# Side-chain replacements in a minibinder for a nascent polypeptide-associated complex protein

Target, the nascent polypeptide-associated complex protein from the TACK group (possibly one domain of it): MMSRLGVNAKEMSEVKEAVLRTETKEIVIQNPTVTSLEIQGQLIFQIVADSIEEREIQKEEKIVSEAKPQEIPEEDILLVAQQANVSFEEAKKALEETNGDLAQAILMLTSRKG

Starting binder: SDIEIDISVDGNIVRSEVELAKGISYELEIDLSDPDRPSLRLDVFRGDDDTFVEVDVGSGETREVETDDFILIATLEDGILIVAIVILPSN

Backbone model:
């Protein structure tokens, strides 16, 4: 109904968690309502939550229980950590963000060092 | 989708209206007249109170405004506007 005015609005009801990372903190929003809007080529995401779970879910122990998706070899994590001179956890996160792409993960970590 | 967002567009202005619970709702107005620096106005209605903020956000910036009733976070990155509205517990 709402797309008749040059707006394509889509609910992303499968999103279970939104993480907003700032320079100083991470804000974790559980069970957000996420809507994407496209207006004449402009893309807008609206995220609404009725509660906030702040804090670093730094344990992210869900990592163990949901580790099946990517098959990132441990040797790749160690290689990235060694090449970028970062911790194992940082290298692992970089590979997850780049879908296992070693070159992109290393580039991301080394450019951040600036 | 348990919460429905009513969205309308008038020229360069996008309005979103959401009812979260009885007596709790919000209106978000995004003015895209300058897409490199959109302006946002959020009104949150809670009981007999209405609390609002107005901000703008430039390209590559993140703006965060916190009130007793809500947090508004706006990020404009690579031409994509992300607006997060976090409703805080009432006190």
């Amino acid at each position: 109904m709402m797309s008749r005015l040059g707006v394509n609005a889509k609910e992303m009801s499968e999103v279970k968690e939104a993480v907003l990372r700032t320079e100083t903190k991470e804000i974790v929003i559980q069970n957000p309502t996420v809507t994407s809007l496209e207006i004449q080529g402009q893309l807008i995401f609206q995220i609404v939550a009725d509660s906030i779970e702040e804090r670093e879910i730094q344990k992210e122990e869900k990592i163990v229980s949901e580790a099946k998706p990517q098959e990132i070899p441990e040797e790749d994590i160690l290689l990235v950590a060694q090449q970028a001179n970062v911790s194992f956890e940082e290298a692992k996160k970089a590979l997850e963000e780049t879908n296992g792409d070693l070159a992109q993960a290393i580039l991301m970590l080394t450019s951040r060092k600036g | 989708s348990d919460i429905e967002i009513d969205i309308s567009v008038d020229g360069n202005i996008v309005r979103s209206e959401v009812e979260l619970a009885k007596g709790i709702s919000y209106e978000l107005e995004i003015d895209l007249s300058d897409p490199d620096r959109p302006s946002l106005r959020l009104d949150v209605f809670r009981g007999d109170d209405d609390t609002f903020v107005e901000v703008d956000v430039g390209s590559g910036e993140t703006r965060e405004v916190e009130t007793d009733d809500f947090i508004l976070i706006a990020t404009l990155e690579d031409g994509i506007l992300i607006v997060a509205i976090v409703i805080l517990p009432s006190n």

All complexes described here were modeled, and all binding outcomes were predicted from those models rather than measured.

## 1. Val83Tyr and Val86Phe

Replacing these two valines in the binder's eighth strand was predicted to be strongly unfavorable for binding. Val83 formed backbone hydrogen bonds with target Phe45 and Ile47, part of a strand pairing between the two proteins. Tyr83 kept these bonds, touched target Ile44, and both touched and hydrogen-bonded to Gln46. Phe86 retained the valine's contact with target Ile52 and also reached Ile29 and Ala49.

More contact therefore did not mean a better fit. One or both rings may have crowded the paired strands, and the starting binder remained the current lead.

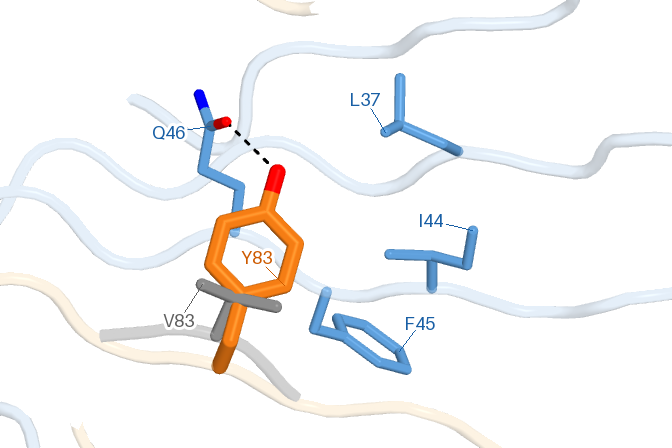
Val83Tyr beside target Leu37, Ile44, Phe45 and Gln46, with the old side chain in gray, the new one in orange and target residues in blue. Throughout, dashed lines are the polar contacts of just the one model drawn; the description keeps to bonds found in a majority of the models.

## 2. Leu28Phe and Leu81Val

The Leu28Phe/Leu81Val variant was predicted to bind about as strongly as the current lead and was not kept. In the third strand, Phe28 lay against target Gln46 as leucine had. In the eighth, Val81 preserved both the contact with target Ile44 and the backbone hydrogen bonds to Leu43 and Phe45. Such bonds use main-chain atoms, so valine, which suits strands well, could supply them equally.

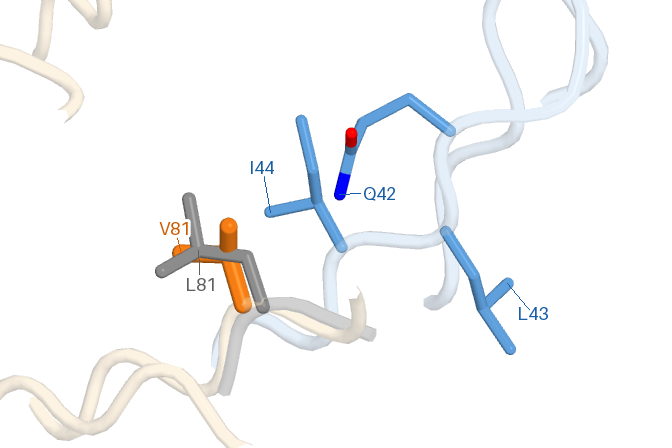
Leu81Val with target Gln42, Leu43 and Ile44.

## 3. Ala84Leu

Ala84Leu left the predicted affinity essentially unchanged. Ala84, in the eighth strand, only grazed target Leu20 and Ile47, whereas leucine rested against Ile29 and Ile47. Binder Ile3 also gained a contact with target Thr33. A larger nonpolar side chain suited these hydrophobic neighbors chemically, but the added contacts brought no evident benefit, and alanine stayed.

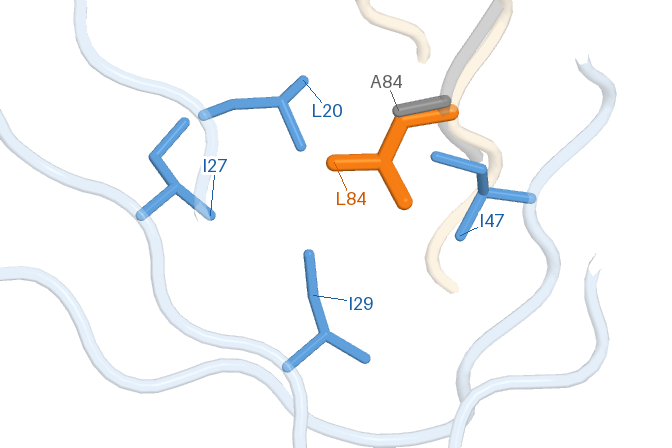
Ala84Leu among target Leu20, Ile27, Ile29 and Ile47.

## 4. Ile73Ala

Modeling suggested that, upon Ile73Ala, the binder lost affinity for the target. Ile73 extended from the seventh strand to target Leu20, but alanine was too short to maintain any target contact. New interactions elsewhere, from binder Ile3 to target Thr33, Ala84 to target Leu20 and a Glu66 salt bridge to target Lys25, did not compensate. The loss probably reflected poorer hydrophobic packing, and isoleucine was retained.

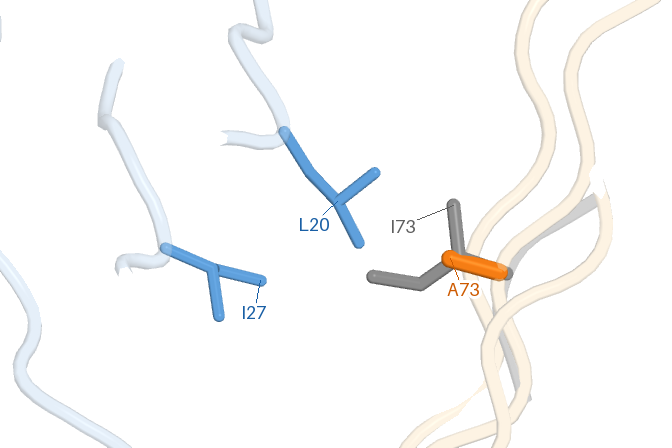
Ile73Ala with target Leu20 and Ile27.

## 5. Ile3Arg and Ile5Trp

With Ile3Arg and Ile5Trp in place, the target was predicted to be engaged about as well as by the current lead. Arg3 gave up a faint contact with target Thr33. In the first strand, Trp5 settled against target Gln46 and Val48, which isoleucine had merely brushed. Meanwhile binder Asp2 came near target Glu11, a pairing of like charges. Gains and losses may have canceled, and neither replacement was kept.

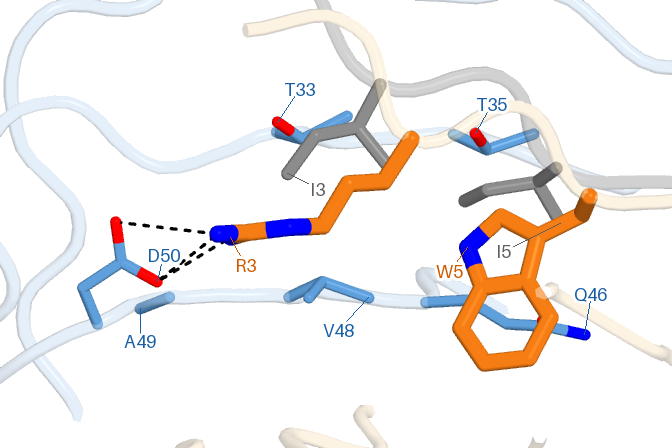
Ile3Arg and Ile5Trp with target Thr33, Thr35, Gln46, Val48, Ala49 and Asp50.

## 6. Ile7Met and Thr62Leu

Together, Ile7Met and Thr62Leu were predicted to be favorable for binding. Ile7, in the first strand, had touched target Met2 and Leu37; methionine kept only Leu37. In the sixth strand, Leu62 lightly touched target Thr22, where threonine had made no lasting contact.

Binder Ile5 now lay against target Thr35 and Gln46, and Asn12 hydrogen-bonded to target Gln40, while binder Ile30 and Ile80 lost their respective contacts with target Ile44 and Leu43. The benefit may have come from this wider adjustment and could not be assigned to either replacement. The variant became the current lead.

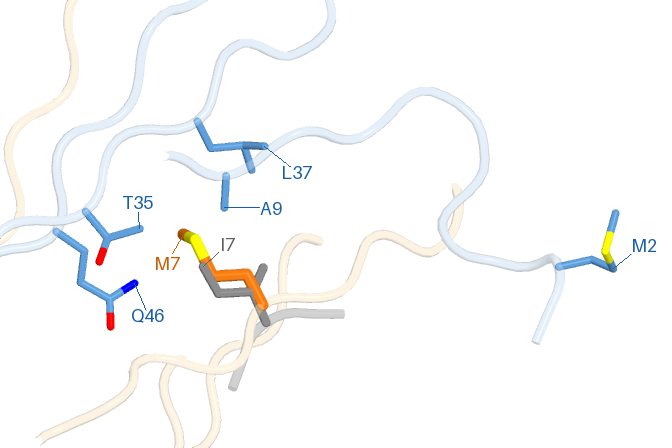
Ile7Met with target Met2, Ala9, Thr35, Leu37 and Gln46.

## 7. Ala84Val

The Ala84Val variant was predicted to bind more strongly than the current lead. Alanine now touched target Ile47, and valine added Ile29, although binder Val86 lost a contact with target Asp50. Leucine had reached the same two isoleucines without benefit, albeit in the starting binder. Valine's compact, β-branched shape may have fitted the space better or steadied the pairing strand. Val84 was carried forward.

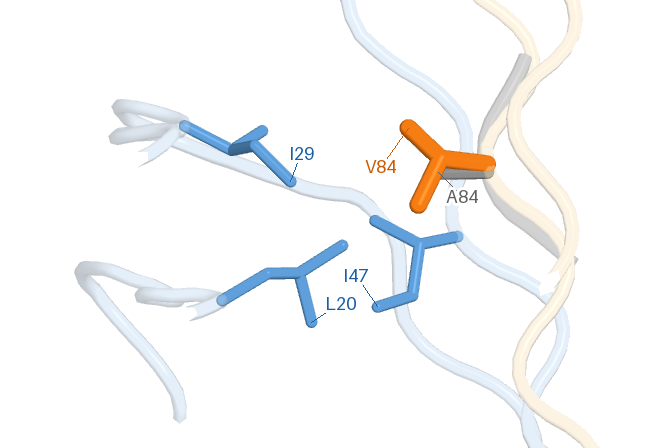
Ala84Val with target Leu20, Ile29 and Ile47.

## 8. Thr75Ala

Thr75Ala kept the predicted affinity about where it was. Neither side chain at this seventh-strand position made a persistent target contact, although binder Ile82 lost touch with target Leu20. Unlike nearby Ile73, Thr75 apparently contributed little to the interface. The current lead was unchanged.

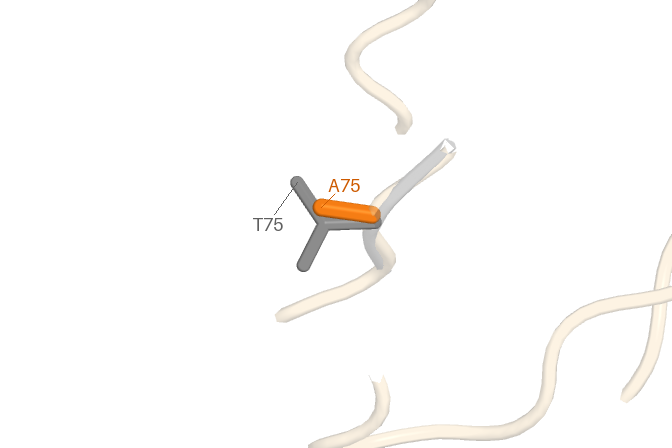
Thr75Ala, with no target residue near enough to be shown.

## 9. Asn12Asp and Val84Asp

Modeling suggested that Asn12Asp and Val84Asp together cost the binder much of its affinity. In a loop, Asp12 lost the slight contact that asparagine had with target Gln40. Asp84 still lay against target Ile29 and Ile47, but now presented a carboxylate to side chains that could offer it no hydrogen bond or countercharge. Burying that charge was the likelier cause, though the two replacements were not separated. Both were discarded.

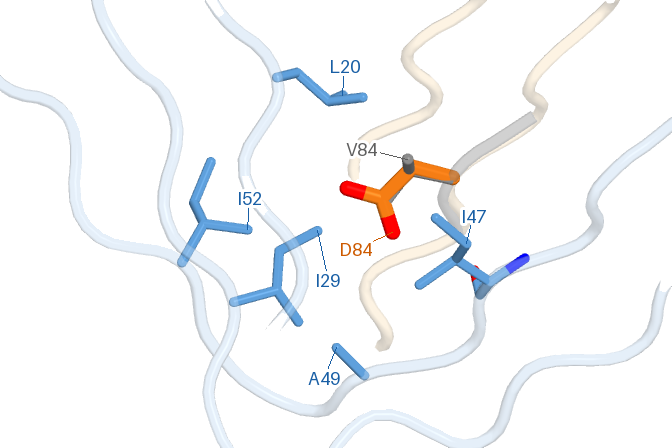
Val84Asp among target Leu20, Ile29, Ile47, Ala49 and Ile52.

## 10. Tyr26Ile and Leu28Asn

With Tyr26Ile and Leu28Asn in the third strand, predicted engagement of the target matched that of the current lead. Tyr26 had covered target Val48 and hydrogen-bonded to Gln46; isoleucine only skimmed Val48. Asn28, however, exchanged leucine's packing against Gln46 for a hydrogen bond, and binder Ile3 reached Val48. These contacts may have made up for the missing tyrosine. The variant was not adopted.

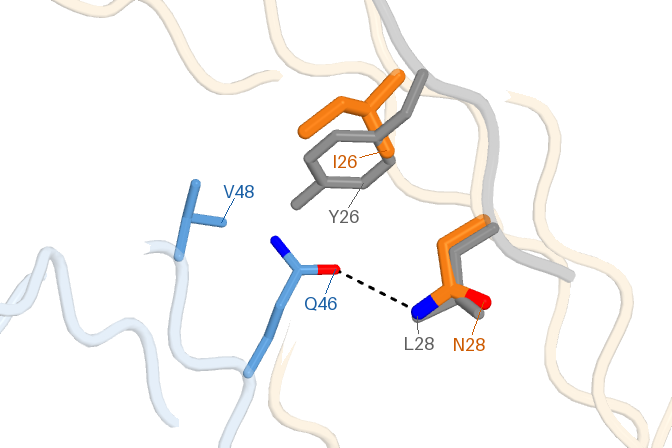
Tyr26Ile and Leu28Asn with target Gln46 and Val48.

## 11. Met7Ile and Gly79Val

Met7Ile with Gly79Val was predicted to be neutral for binding. The restored Ile7 touched target Val7 rather than Leu37, and Val79, in the loop before the eighth strand, kept glycine's backbone hydrogen bond to target Leu43. Binder Ile30 regained target Ile44, while Ile5 lost target Gln46. Methionine thus appeared dispensable, at least alongside Val79, but the current lead stayed as it was.

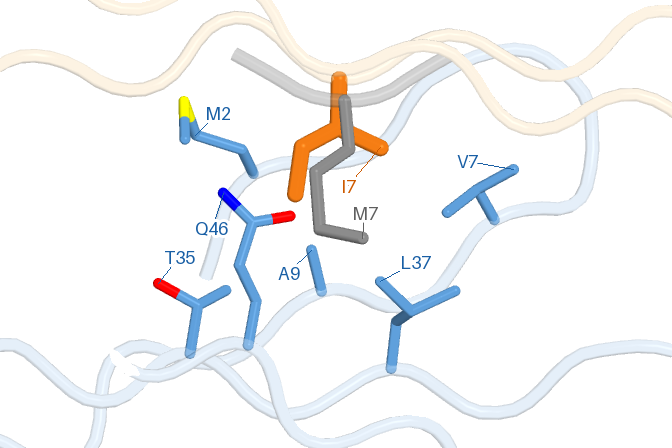
Met7Ile with target Met2, Val7, Ala9, Thr35, Leu37 and Gln46.

## 12. Pro38Ile

The Pro38Ile variant was predicted to bind about as strongly as the current lead. The loop proline had no stable target contact, and isoleucine only just reached target Gln42. Binder Leu32 and Val86 picked up target Ile44 and Asp50, respectively. A nonpolar side chain at this polar margin probably buried too little surface to matter, and proline was retained.

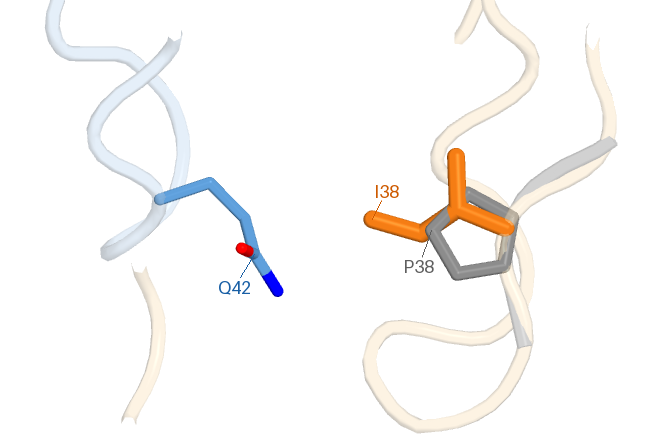
Pro38Ile near target Gln42.

## 13. Pro35Leu and Ile82Val

Pro35Leu and Ile82Val made little difference to the predicted affinity and were not carried forward. Leu35, like the loop proline before it, grazed target Gln42. In the eighth strand, Ile82 had spanned target Leu20 and Phe45, whereas the shorter valine reached only Phe45. Binder Val86 also shifted from target Ile52 to Asp50. A slightly smaller branched side chain seemed sufficient at position 82.

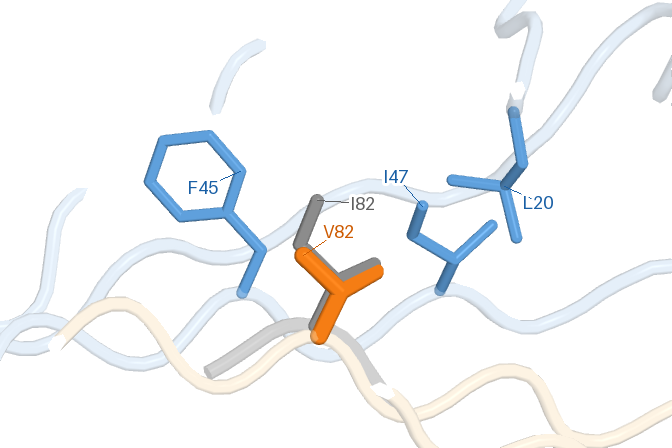
Ile82Val with target Leu20, Phe45 and Ile47.

## 14. Asp6Arg and Ile82Tyr

Modeling suggested that, with Asp6Arg and Ile82Tyr, the binder lost affinity. Position 6, in the first strand, had no regular target contact as either residue. Tyr82 kept target Phe45 and lost Leu20, but valine had done the same without penalty. The bulk or hydroxyl group of tyrosine in this nonpolar site was therefore a more plausible cause, although an effect of the charge reversal could not be excluded. The pair was set aside.

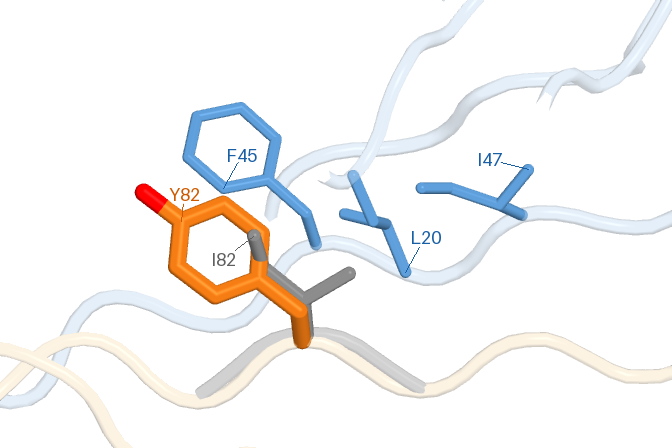
Ile82Tyr with target Leu20, Phe45 and Ile47.

## 15. Ser8Tyr and Leu81Ala

With Ser8Tyr and Leu81Ala in place, the target was predicted to be engaged about as well as before. First-strand position 8 traded a marginal contact with target Val7 for one with Gly6. Ala81 still touched target Ile44 and kept its backbone bonds to Leu43 and Phe45, though binder Val9 and Ile82 lost target Val7 and Phe45, respectively. As with Val81, the backbone appeared to matter more than side-chain size. The current lead stood.

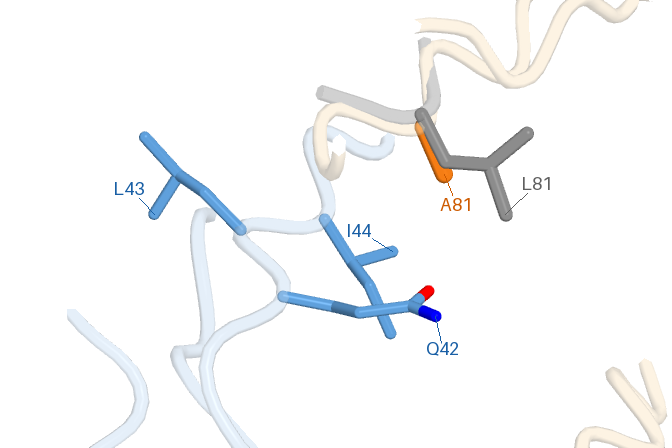
Leu81Ala with target Gln42, Leu43 and Ile44.

## 16. Ser8Thr and Tyr26Phe

Ser8Thr with Tyr26Phe was predicted to be favorable for binding, and the variant became the current lead. Thr8 lacked even serine's faint contact with target Val7. Phe26 kept the ring against target Val48 but, having no hydroxyl, gave up the hydrogen bond to Gln46. Binder Leu32 gained target Ile39 and Val86 gained target Asp50, while binder Ile5 and Leu28 lost target Gln46.

These contacts did not clearly explain the gain. Threonine's preference for strands or the less polar ring could have helped, but neither replacement was tested alone.

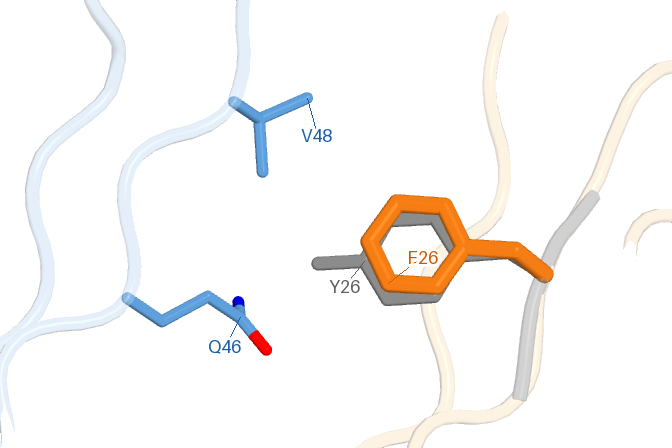
Tyr26Phe with target Gln46 and Val48.

## What the target favored

The best design carried Ile7Met, Ser8Thr, Tyr26Phe, Thr62Leu and Ala84Val. It was predicted to bind far better than the starting binder, and its interface was modeled with confidence.

Final binder: SDIEIDMTVDGNIVRSEVELAKGISFELEIDLSDPDRPSLRLDVFRGDDDTFVEVDVGSGELREVETDDFILIATLEDGILIVVIVILPSN

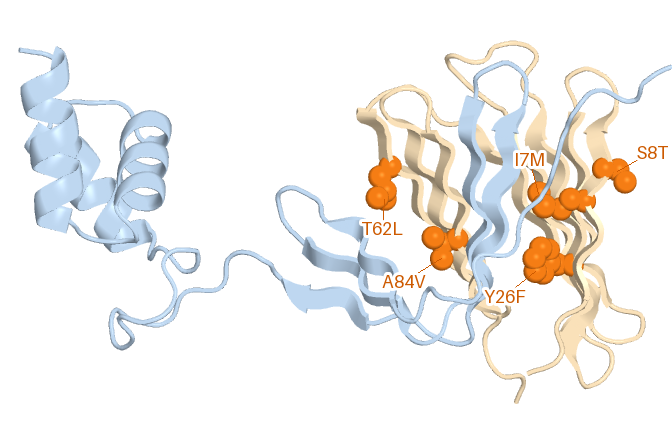
The final complex, with the target in pale blue, the binder in pale orange and side chains that differ from the start as orange spheres.

The predictions favored a binder built around strand pairing, with the backbone of positions 79, 81, 83, 85 and 87 hydrogen-bonded to target Leu43, Phe45, Ile47 and Ala49. Position 81 tolerated smaller side chains. Between these bonds, compact branched hydrophobic residues did best: isoleucine or valine at 82, facing target Leu20 and Phe45, and valine at 84, facing Ile29 and Ile47. Position 73 needed more nonpolar bulk than alanine to reach target Leu20 or, in the final model, Ile27.

Around this center, the final model placed nonpolar binder residues 7, 9, 14 and 32 on the surface formed by target Val7, Leu37 and Ile39, and Phe26 on target Val48. Binder Asn12, Ser16 and Glu64 supplied polar partners for target Gln40, Gln46 and Lys25. Beyond keeping position 73 large, the predictions argued for avoiding a charge at 84 and aromatic rings at 82, 83 and 86, with the caution that each of those was tested alongside a second replacement.